Client: Which surface of the target does this binder cover?

Consultant: The target is a bacterial DUF2442 domain-containing protein. The binder, a helical minibinder of 93 residues, lies across a face of its strands and the neighboring loop near its C-terminus.

Client: Here is the target sequence: MYLGVKDVKPLQDYKLLLTFENDEVRYFDMYPYLDLGIFSELRDIAKFNALSVKFDTIEWPNGADLDPEVLYSESSVEALPFTYDQL

And the starting design: SPYAPANMSREEQIAALENILAAARGFYKAGEWDKMLFTFYAQNLERYKEISEEDRQRLRAFRKIKKWSPEENEQAFELLEAVTERLLAALRQ

Co-folded model of the target and the binder:
Amino acid sequence: MYLGVKDVKPLQDYKLLLTFENDEVRYFDMYPYLDLGIFSELRDIAKFNALSVKFDTIEWPNGADLDPEVLYSESSVEALPFTYDQL
Amino acid sequence: SPYAPANMSREEQIAALENILAAARGFYKAGEWDKMLFTFYAQNLERYKEISEEDRQRLRAFRKIKKWSPEENEQAFELLEAVTERLLAALRQ
């Protein structure tokens, strides 16, 4: 069993909020992925922010995607590792 | 998880709640506050044992509304702020 993704919001510093099919909202850190092959193109913030939900996961226009099970298991509900930048 | 409130010291819990309050205010001031941000922060607040059942149910009521009116958006922010402040007051005693 896995939970699909139904919404995504890109945040600062390569962070994402993800809404899963069970209505949980979880934070996901893309930073560890930015050294991995096709994901390295996403260091360009305009490309990073161009992601969308496709079916039950997230996909970037360059074809990068992640399994919903990875998104759920590696995401967090805790706020501590997430801080707001002041403008 | 080391970041669950039950696994944090009282001082760490206070710092975490101060961060939630600052972040929520930052998003609200920037015009970025929405139900997704609310749901994320409300889920965190509901994990504190000091939360009242009344506050838990009020947070959950906003989470159940599929699409917020502008008034509900403002009210949800004010609720989240108030609940966070009440938790801080309880921990700082």

How are substitutions judged?

Consultant: Every structure is computed, and every outcome comes from comparing modelled interfaces, with nothing measured. Substitutions are always in the binder.

Client: What does A16L+N44D+R47V do to the starting design?

Consultant: It brings a large predicted loss. Originally, binder A16 touches target L80, N44 hydrogen-bonds to the backbone of target V77 and A79, and R47 pairs with target E78. The variant cannot be placed reliably. Removing a positive charge and adding a negative one near E78 may be responsible.

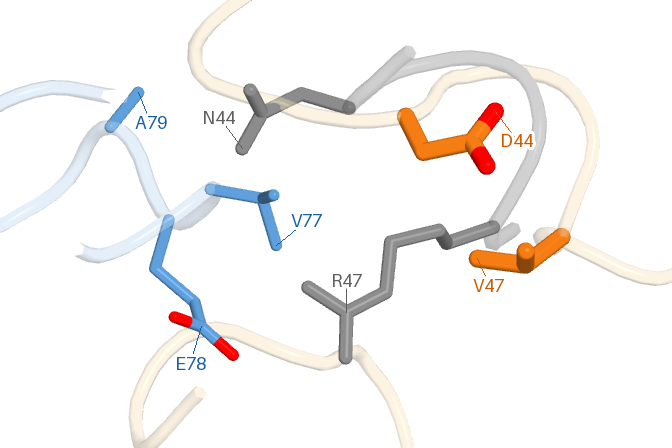
N44D+R47V is overlaid on the earlier pose, with old side chains gray, new ones orange and target V77, E78 and A79 blue. These views use one predicted model apiece and draw its polar contacts as dashes; the text follows the consensus of the predictions, so the two can differ.

Client: And M36I+N44Q+K66E?

Consultant: This is predicted to strengthen binding and becomes the running best. On helix 2, I36 keeps methionine's contacts with target D7, K9, L17 and V25, giving up V8 and T19. Q44 retains the backbone hydrogen bond to target A79, while loop position 66 has no lasting contact before or after. Binder A30 also gains contact with target Y84. No substitution can be credited alone.

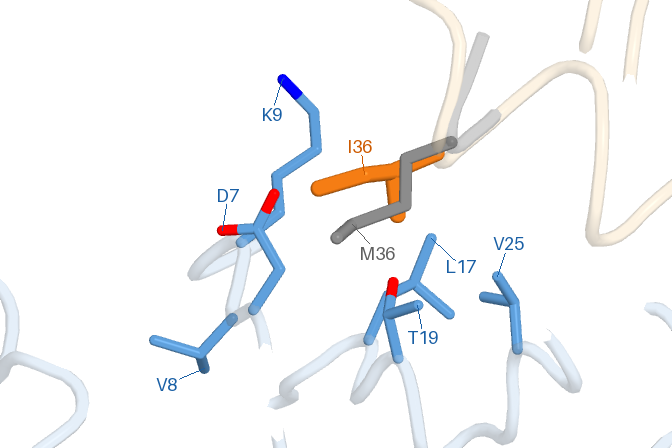
M36I is shown with target D7, V8, K9, L17, T19 and V25.

Client: What about adding I20M+Q44M+R47K?

Consultant: The prediction is essentially unchanged, so the running best stays. M20 loses isoleucine's contact with target A79, and M44 loses the hydrogen bond there. However, K47 forms a salt bridge with target E78, where R47 only grazes V77, which may compensate.

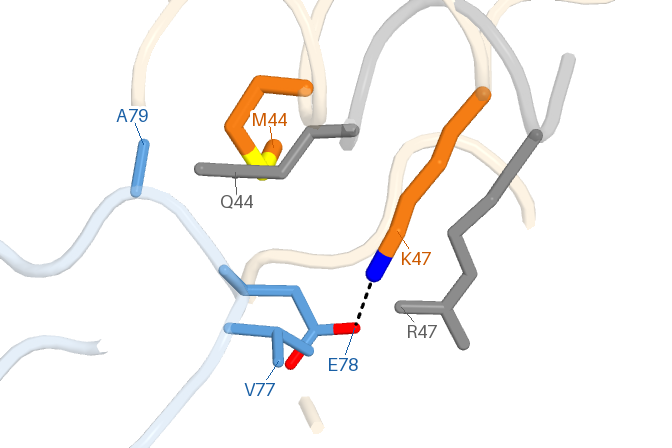
Q44M+R47K appears beside target V77, E78 and A79.

Client: How does A23I+F27L+I36R fare?

Consultant: It is strongly disfavored by the calculation, which finds no dependable binding arrangement. In the running best, binder A23 brushes target F82, F27 rests on target L11 and F82, and I36 covers the strands. Arginine at 36 would bring positive charge near target K9 and nonpolar L17, one plausible cause.

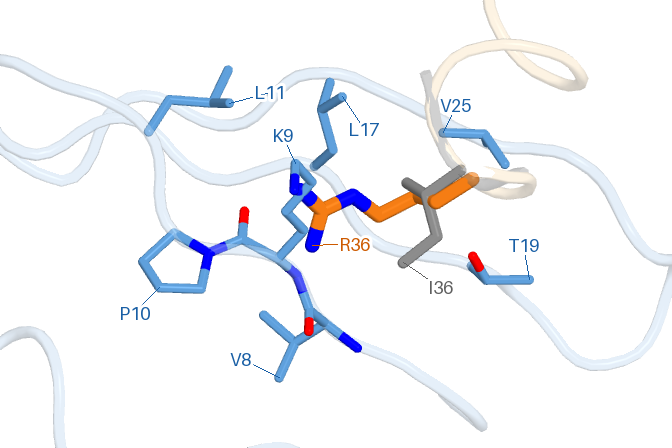
I36R is overlaid on the earlier pose near target K9, L17 and V25.

Client: And Y3F+F27L+A30L?

Consultant: The predicted effect is strongly negative. Position 3 still touches target E78, and position 30 shifts from target Y84 to L87. L27 loses phenylalanine's contacts with target L11 and F82, suggesting that leucine cannot span this hydrophobic patch, though its effect is not isolated.

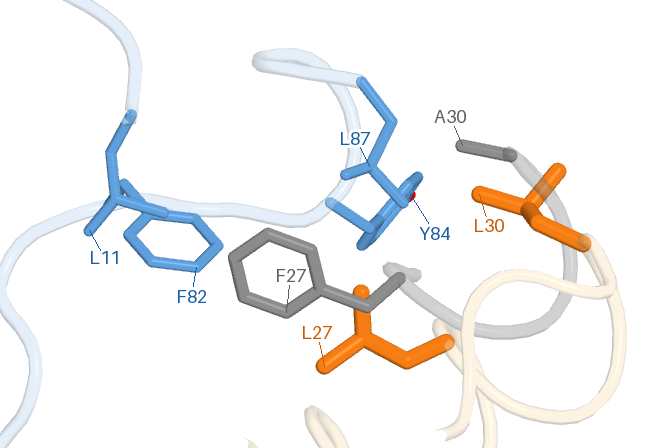
F27L+A30L is shown with target L11, F82, Y84 and L87.

Client: What does L37K do alone?

Consultant: It is predicted to weaken binding greatly. Binder L37, on helix 2, lies against target K9 and L17, and with lysine no convincing complex emerges. A positive charge probably suits neither the neighboring lysine nor the greasy leucine.

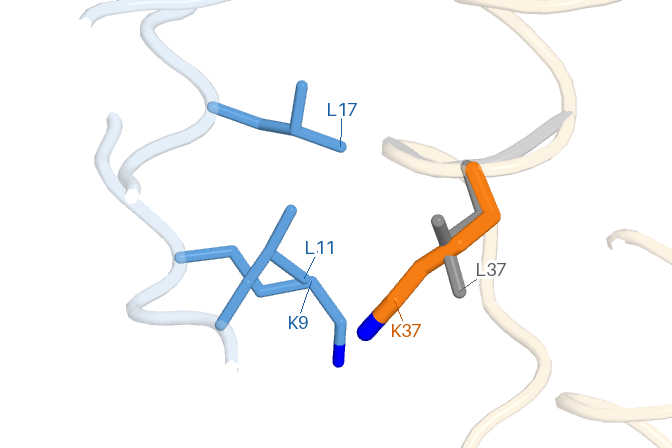
L37K is overlaid on the earlier pose beside target K9, L11 and L17.

Client: What about Y3M+D34Q+L37D?

Consultant: This gives a large predicted loss, with no reliable placement. It removes the Y3 ring from target E78, removes the charge pairing D34 with target K9, and puts an acid beside target L17. Position 37 may need a nonpolar side chain, although the other substitutions could contribute.

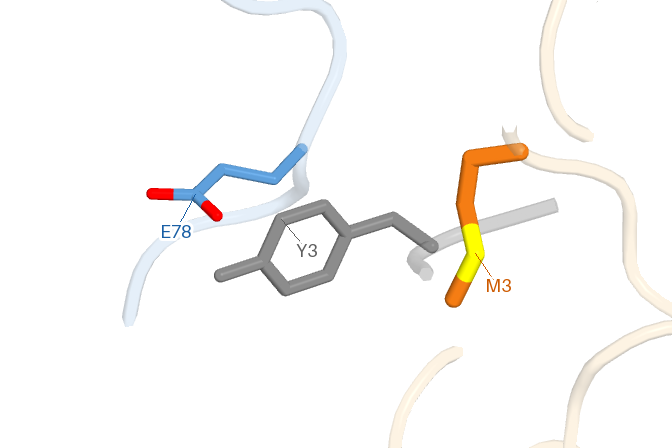
Y3M is overlaid on the earlier pose next to target E78.

Client: And F27I+T39M+Q44V?

Consultant: That design is predicted to bind far more weakly. Beforehand, binder F27 meets target L11 and F82, T39 meets target V25, and Q44 bonds to the target backbone at A79. The new contacts are too uncertain to read, but losing both a ring and a hydrogen-bonding amide could be costly.

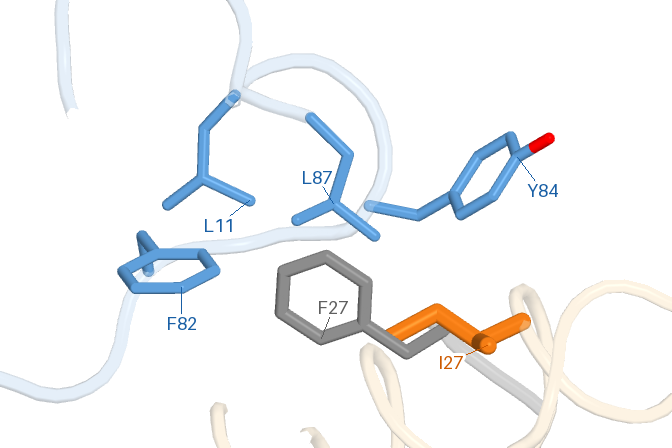
F27I appears with target L11, F82, Y84 and L87.

Client: What happens with A90E?

Consultant: The predicted effect is neutral, and it is not kept. Neither residue at this helix 4 position engages the target. Binder I36 loses contact with target V25, apparently at little cost.

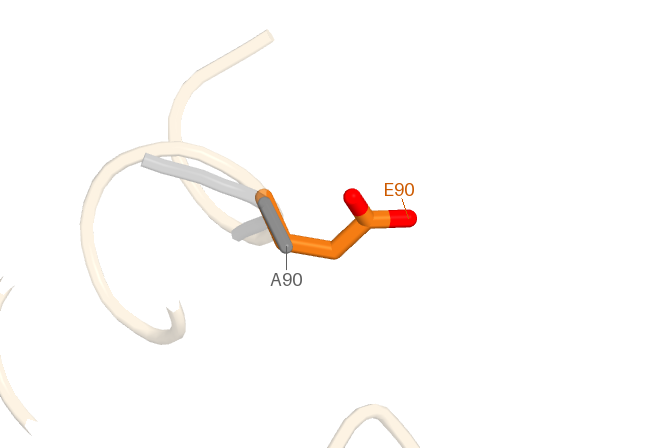
A90E is shown with no target residue close enough to draw.

Client: How about E32D+I36V+Q44R?

Consultant: It is disfavored by the calculation. Loop position 32 only skims the target either way. The smaller V36 keeps target K9 and L17 but loses D7 and V25, while R44 moves its backbone hydrogen bond from target A79 to V77. Thinner coverage of the strands may matter, though several other contacts also rearrange.

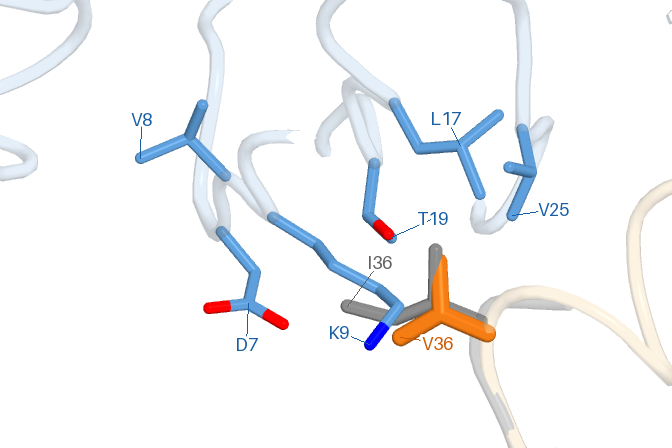
I36V is drawn against target D7, K9, L17 and V25.

Client: And I20M+E32M+F40I?

Consultant: A large loss is predicted, and the binder finds no trustworthy position. Binder I20 and E32 make modest contacts beforehand, whereas F40 on helix 2 joins target L17, V25 and Y27 on the strands to V77, E78 and A79 in the loop. Isoleucine probably cannot fill that space.

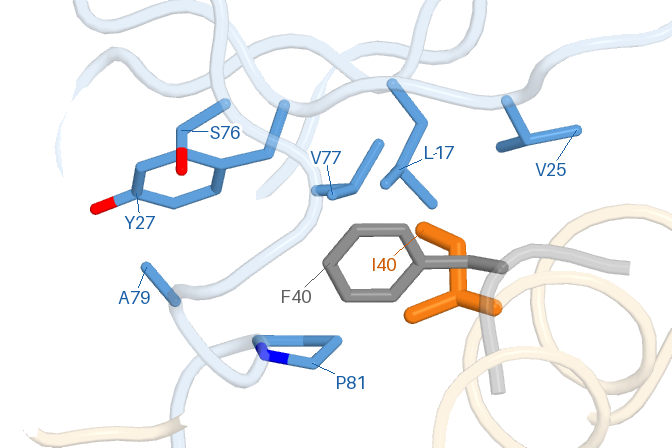
F40I is shown among target L17, V25, Y27, V77 and A79.

Client: What does A23I+F40L+Q44A do?

Consultant: It is predicted to weaken binding sharply, again leaving the complex uncertain. It adds bulk near target F82, removes the amide that bonds to target A79, and replaces the F40 ring. Both designs lacking that ring lose heavily, which suggests an aromatic preference without isolating it.

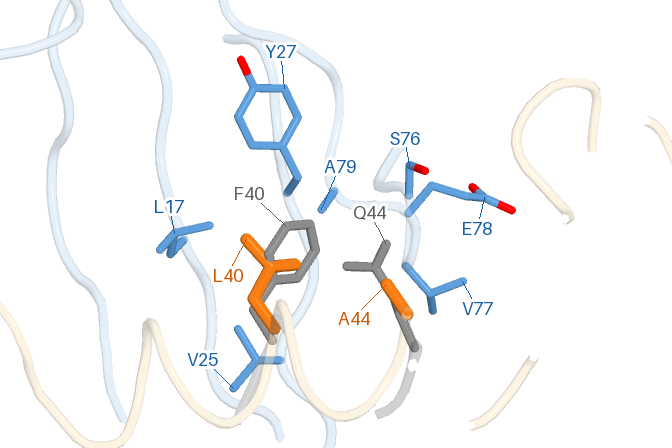
F40L+Q44A appears with target L17, V25, Y27, V77, E78 and A79.

Client: What about A15R+N19F+A23S?

Consultant: This is a predicted gain and becomes the running best. Along helix 1, F19 trades asparagine's hydrogen bond to the target L80 backbone for packing against P81. S23 hydrogen-bonds to the backbone of target F82, a residue alanine only brushes. Position 15 stays clear, and binder Y41 also gains contact with P81. Aromatic rings sit well on proline, and serine can bond in tight spaces, so either could help.

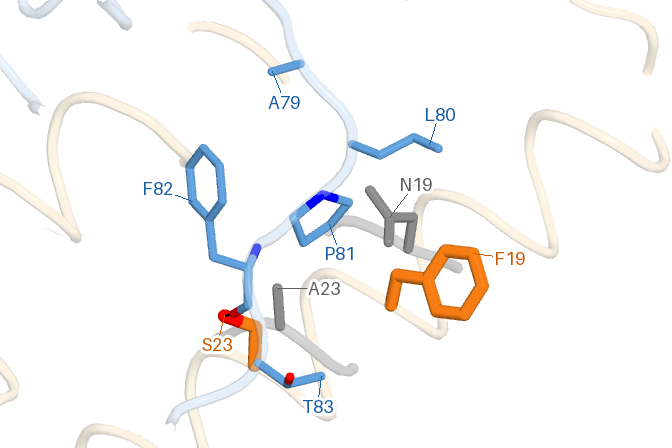
N19F+A23S is shown along target L80, P81 and F82.

Client: And A16M on top of that?

Consultant: The predicted effect is positive, making this the running best. Alanine on helix 1 scarcely reaches target P81, while the longer, flexible methionine settles against it, probably extending the hydrophobic cover. Binder L37 also shifts from target K9 and L17 to F82.

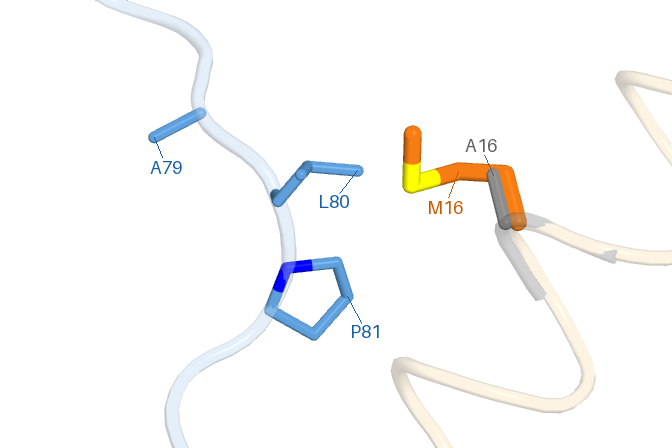
A16M appears beside target A79, L80 and P81.

Client: What does Q44N do?

Consultant: It produces a large predicted loss. In the running best, Q44 lies against target E78; asparagine, one methylene shorter, holds no lasting contact. Binder Y41 also loses its hydrogen bond to target F82. Asparagine does reach the loop in the starting design, so the length needed seems to depend on the surrounding interface.

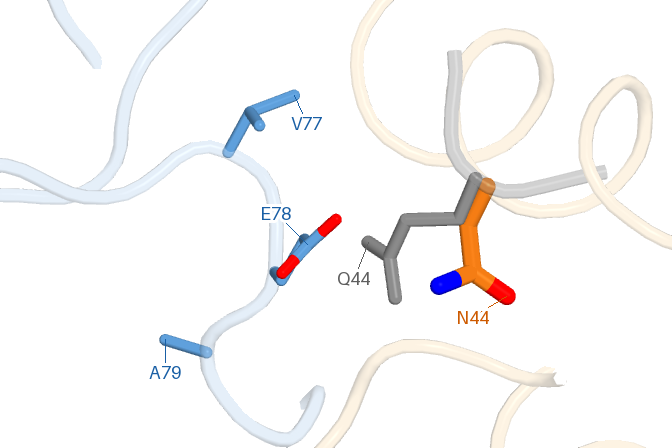
Q44N is shown with target V77, E78 and A79.

Client: And Q44V?

Consultant: It is heavily disfavored by the calculation. Valine gives up target E78 and only grazes V77 and A79, while binder M16 and F19 both lose target P81. A short, branched residue here may disturb how the whole loop sits.

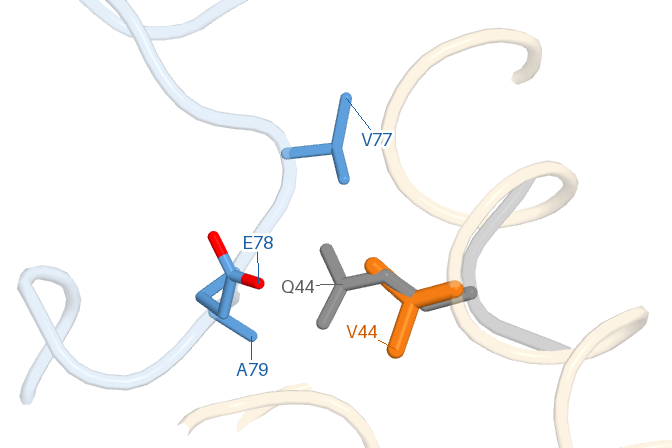
Q44V is drawn near target V77, E78 and A79.

Client: How does Y41V fare?

Consultant: The design is predicted to bind much more weakly. On helix 2, Y41 leans on target P81 and hydrogen-bonds to the F82 backbone. Valine does neither, presumably because it lacks both the ring and the hydroxyl.

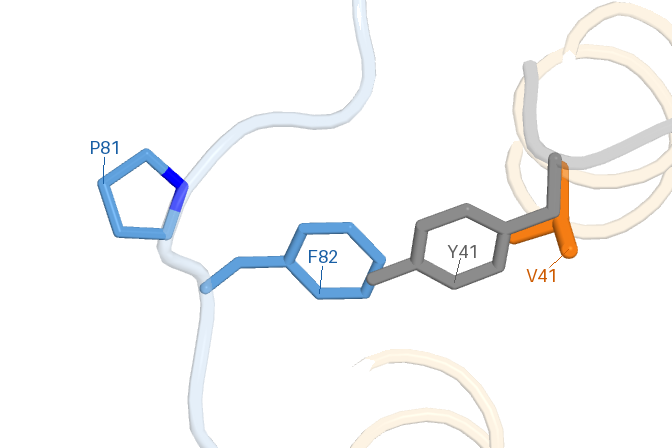
Y41V appears next to target P81 and F82.

Client: What about R63G?

Consultant: The predicted effect is strongly negative. R63, on helix 3, only brushes target D23; glycine makes no contact, and binder I36 loses target V25. These small changes do not explain the result. Glycine may destabilize the helix, but that is conjecture.

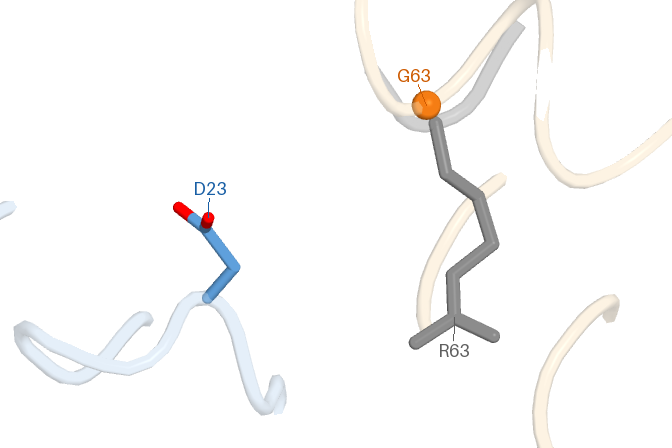
R63G is shown with target D23.

Client: Which design is best overall?

Consultant: The one carrying A15R+A16M+N19F+A23S+M36I+N44Q+K66E, a large predicted gain over the start, with a confidently modelled interface. Its sequence is: SPYAPANMSREEQIRMLEFILASARGFYKAGEWDKILFTFYAQQLERYKEISEEDRQRLRAFRKIEKWSPEENEQAFELLEAVTERLLAALRQ

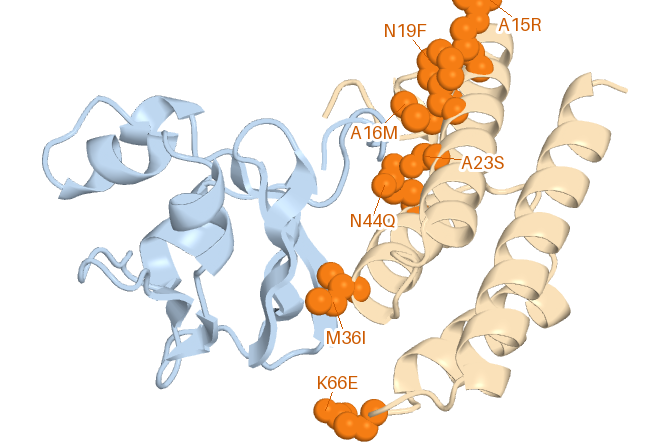
The final complex has the target pale blue, the binder pale orange and side chains that differ from the start as orange spheres.

Client: So what does this target want from a binder?

Consultant: The predictions favor a hydrophobic center joining the target's strands to its loop. That means aromatic rings at binder positions 27 and 40, isoleucine at 36 and leucine at 37, though only position 37 is tested alone among these.

Around target P81, they favor methionine at binder position 16 and tyrosine at 41, with F19 and S23 supported as part of a group. The S23 and Y41 hydroxyls suit the backbone of target F82. At binder position 44, glutamine is preferred to the shorter asparagine or valine, although methionine is tolerated in one combination. Binder D34 and R47 supply opposite charges for target K9 and E78, with their separate contributions untested.

The predictions argue against charge at 37 and probably at 36, against replacing the rings at 27, 40 or 41 with smaller aliphatic side chains, and against glycine at helical position 63, even though that site hardly meets the target.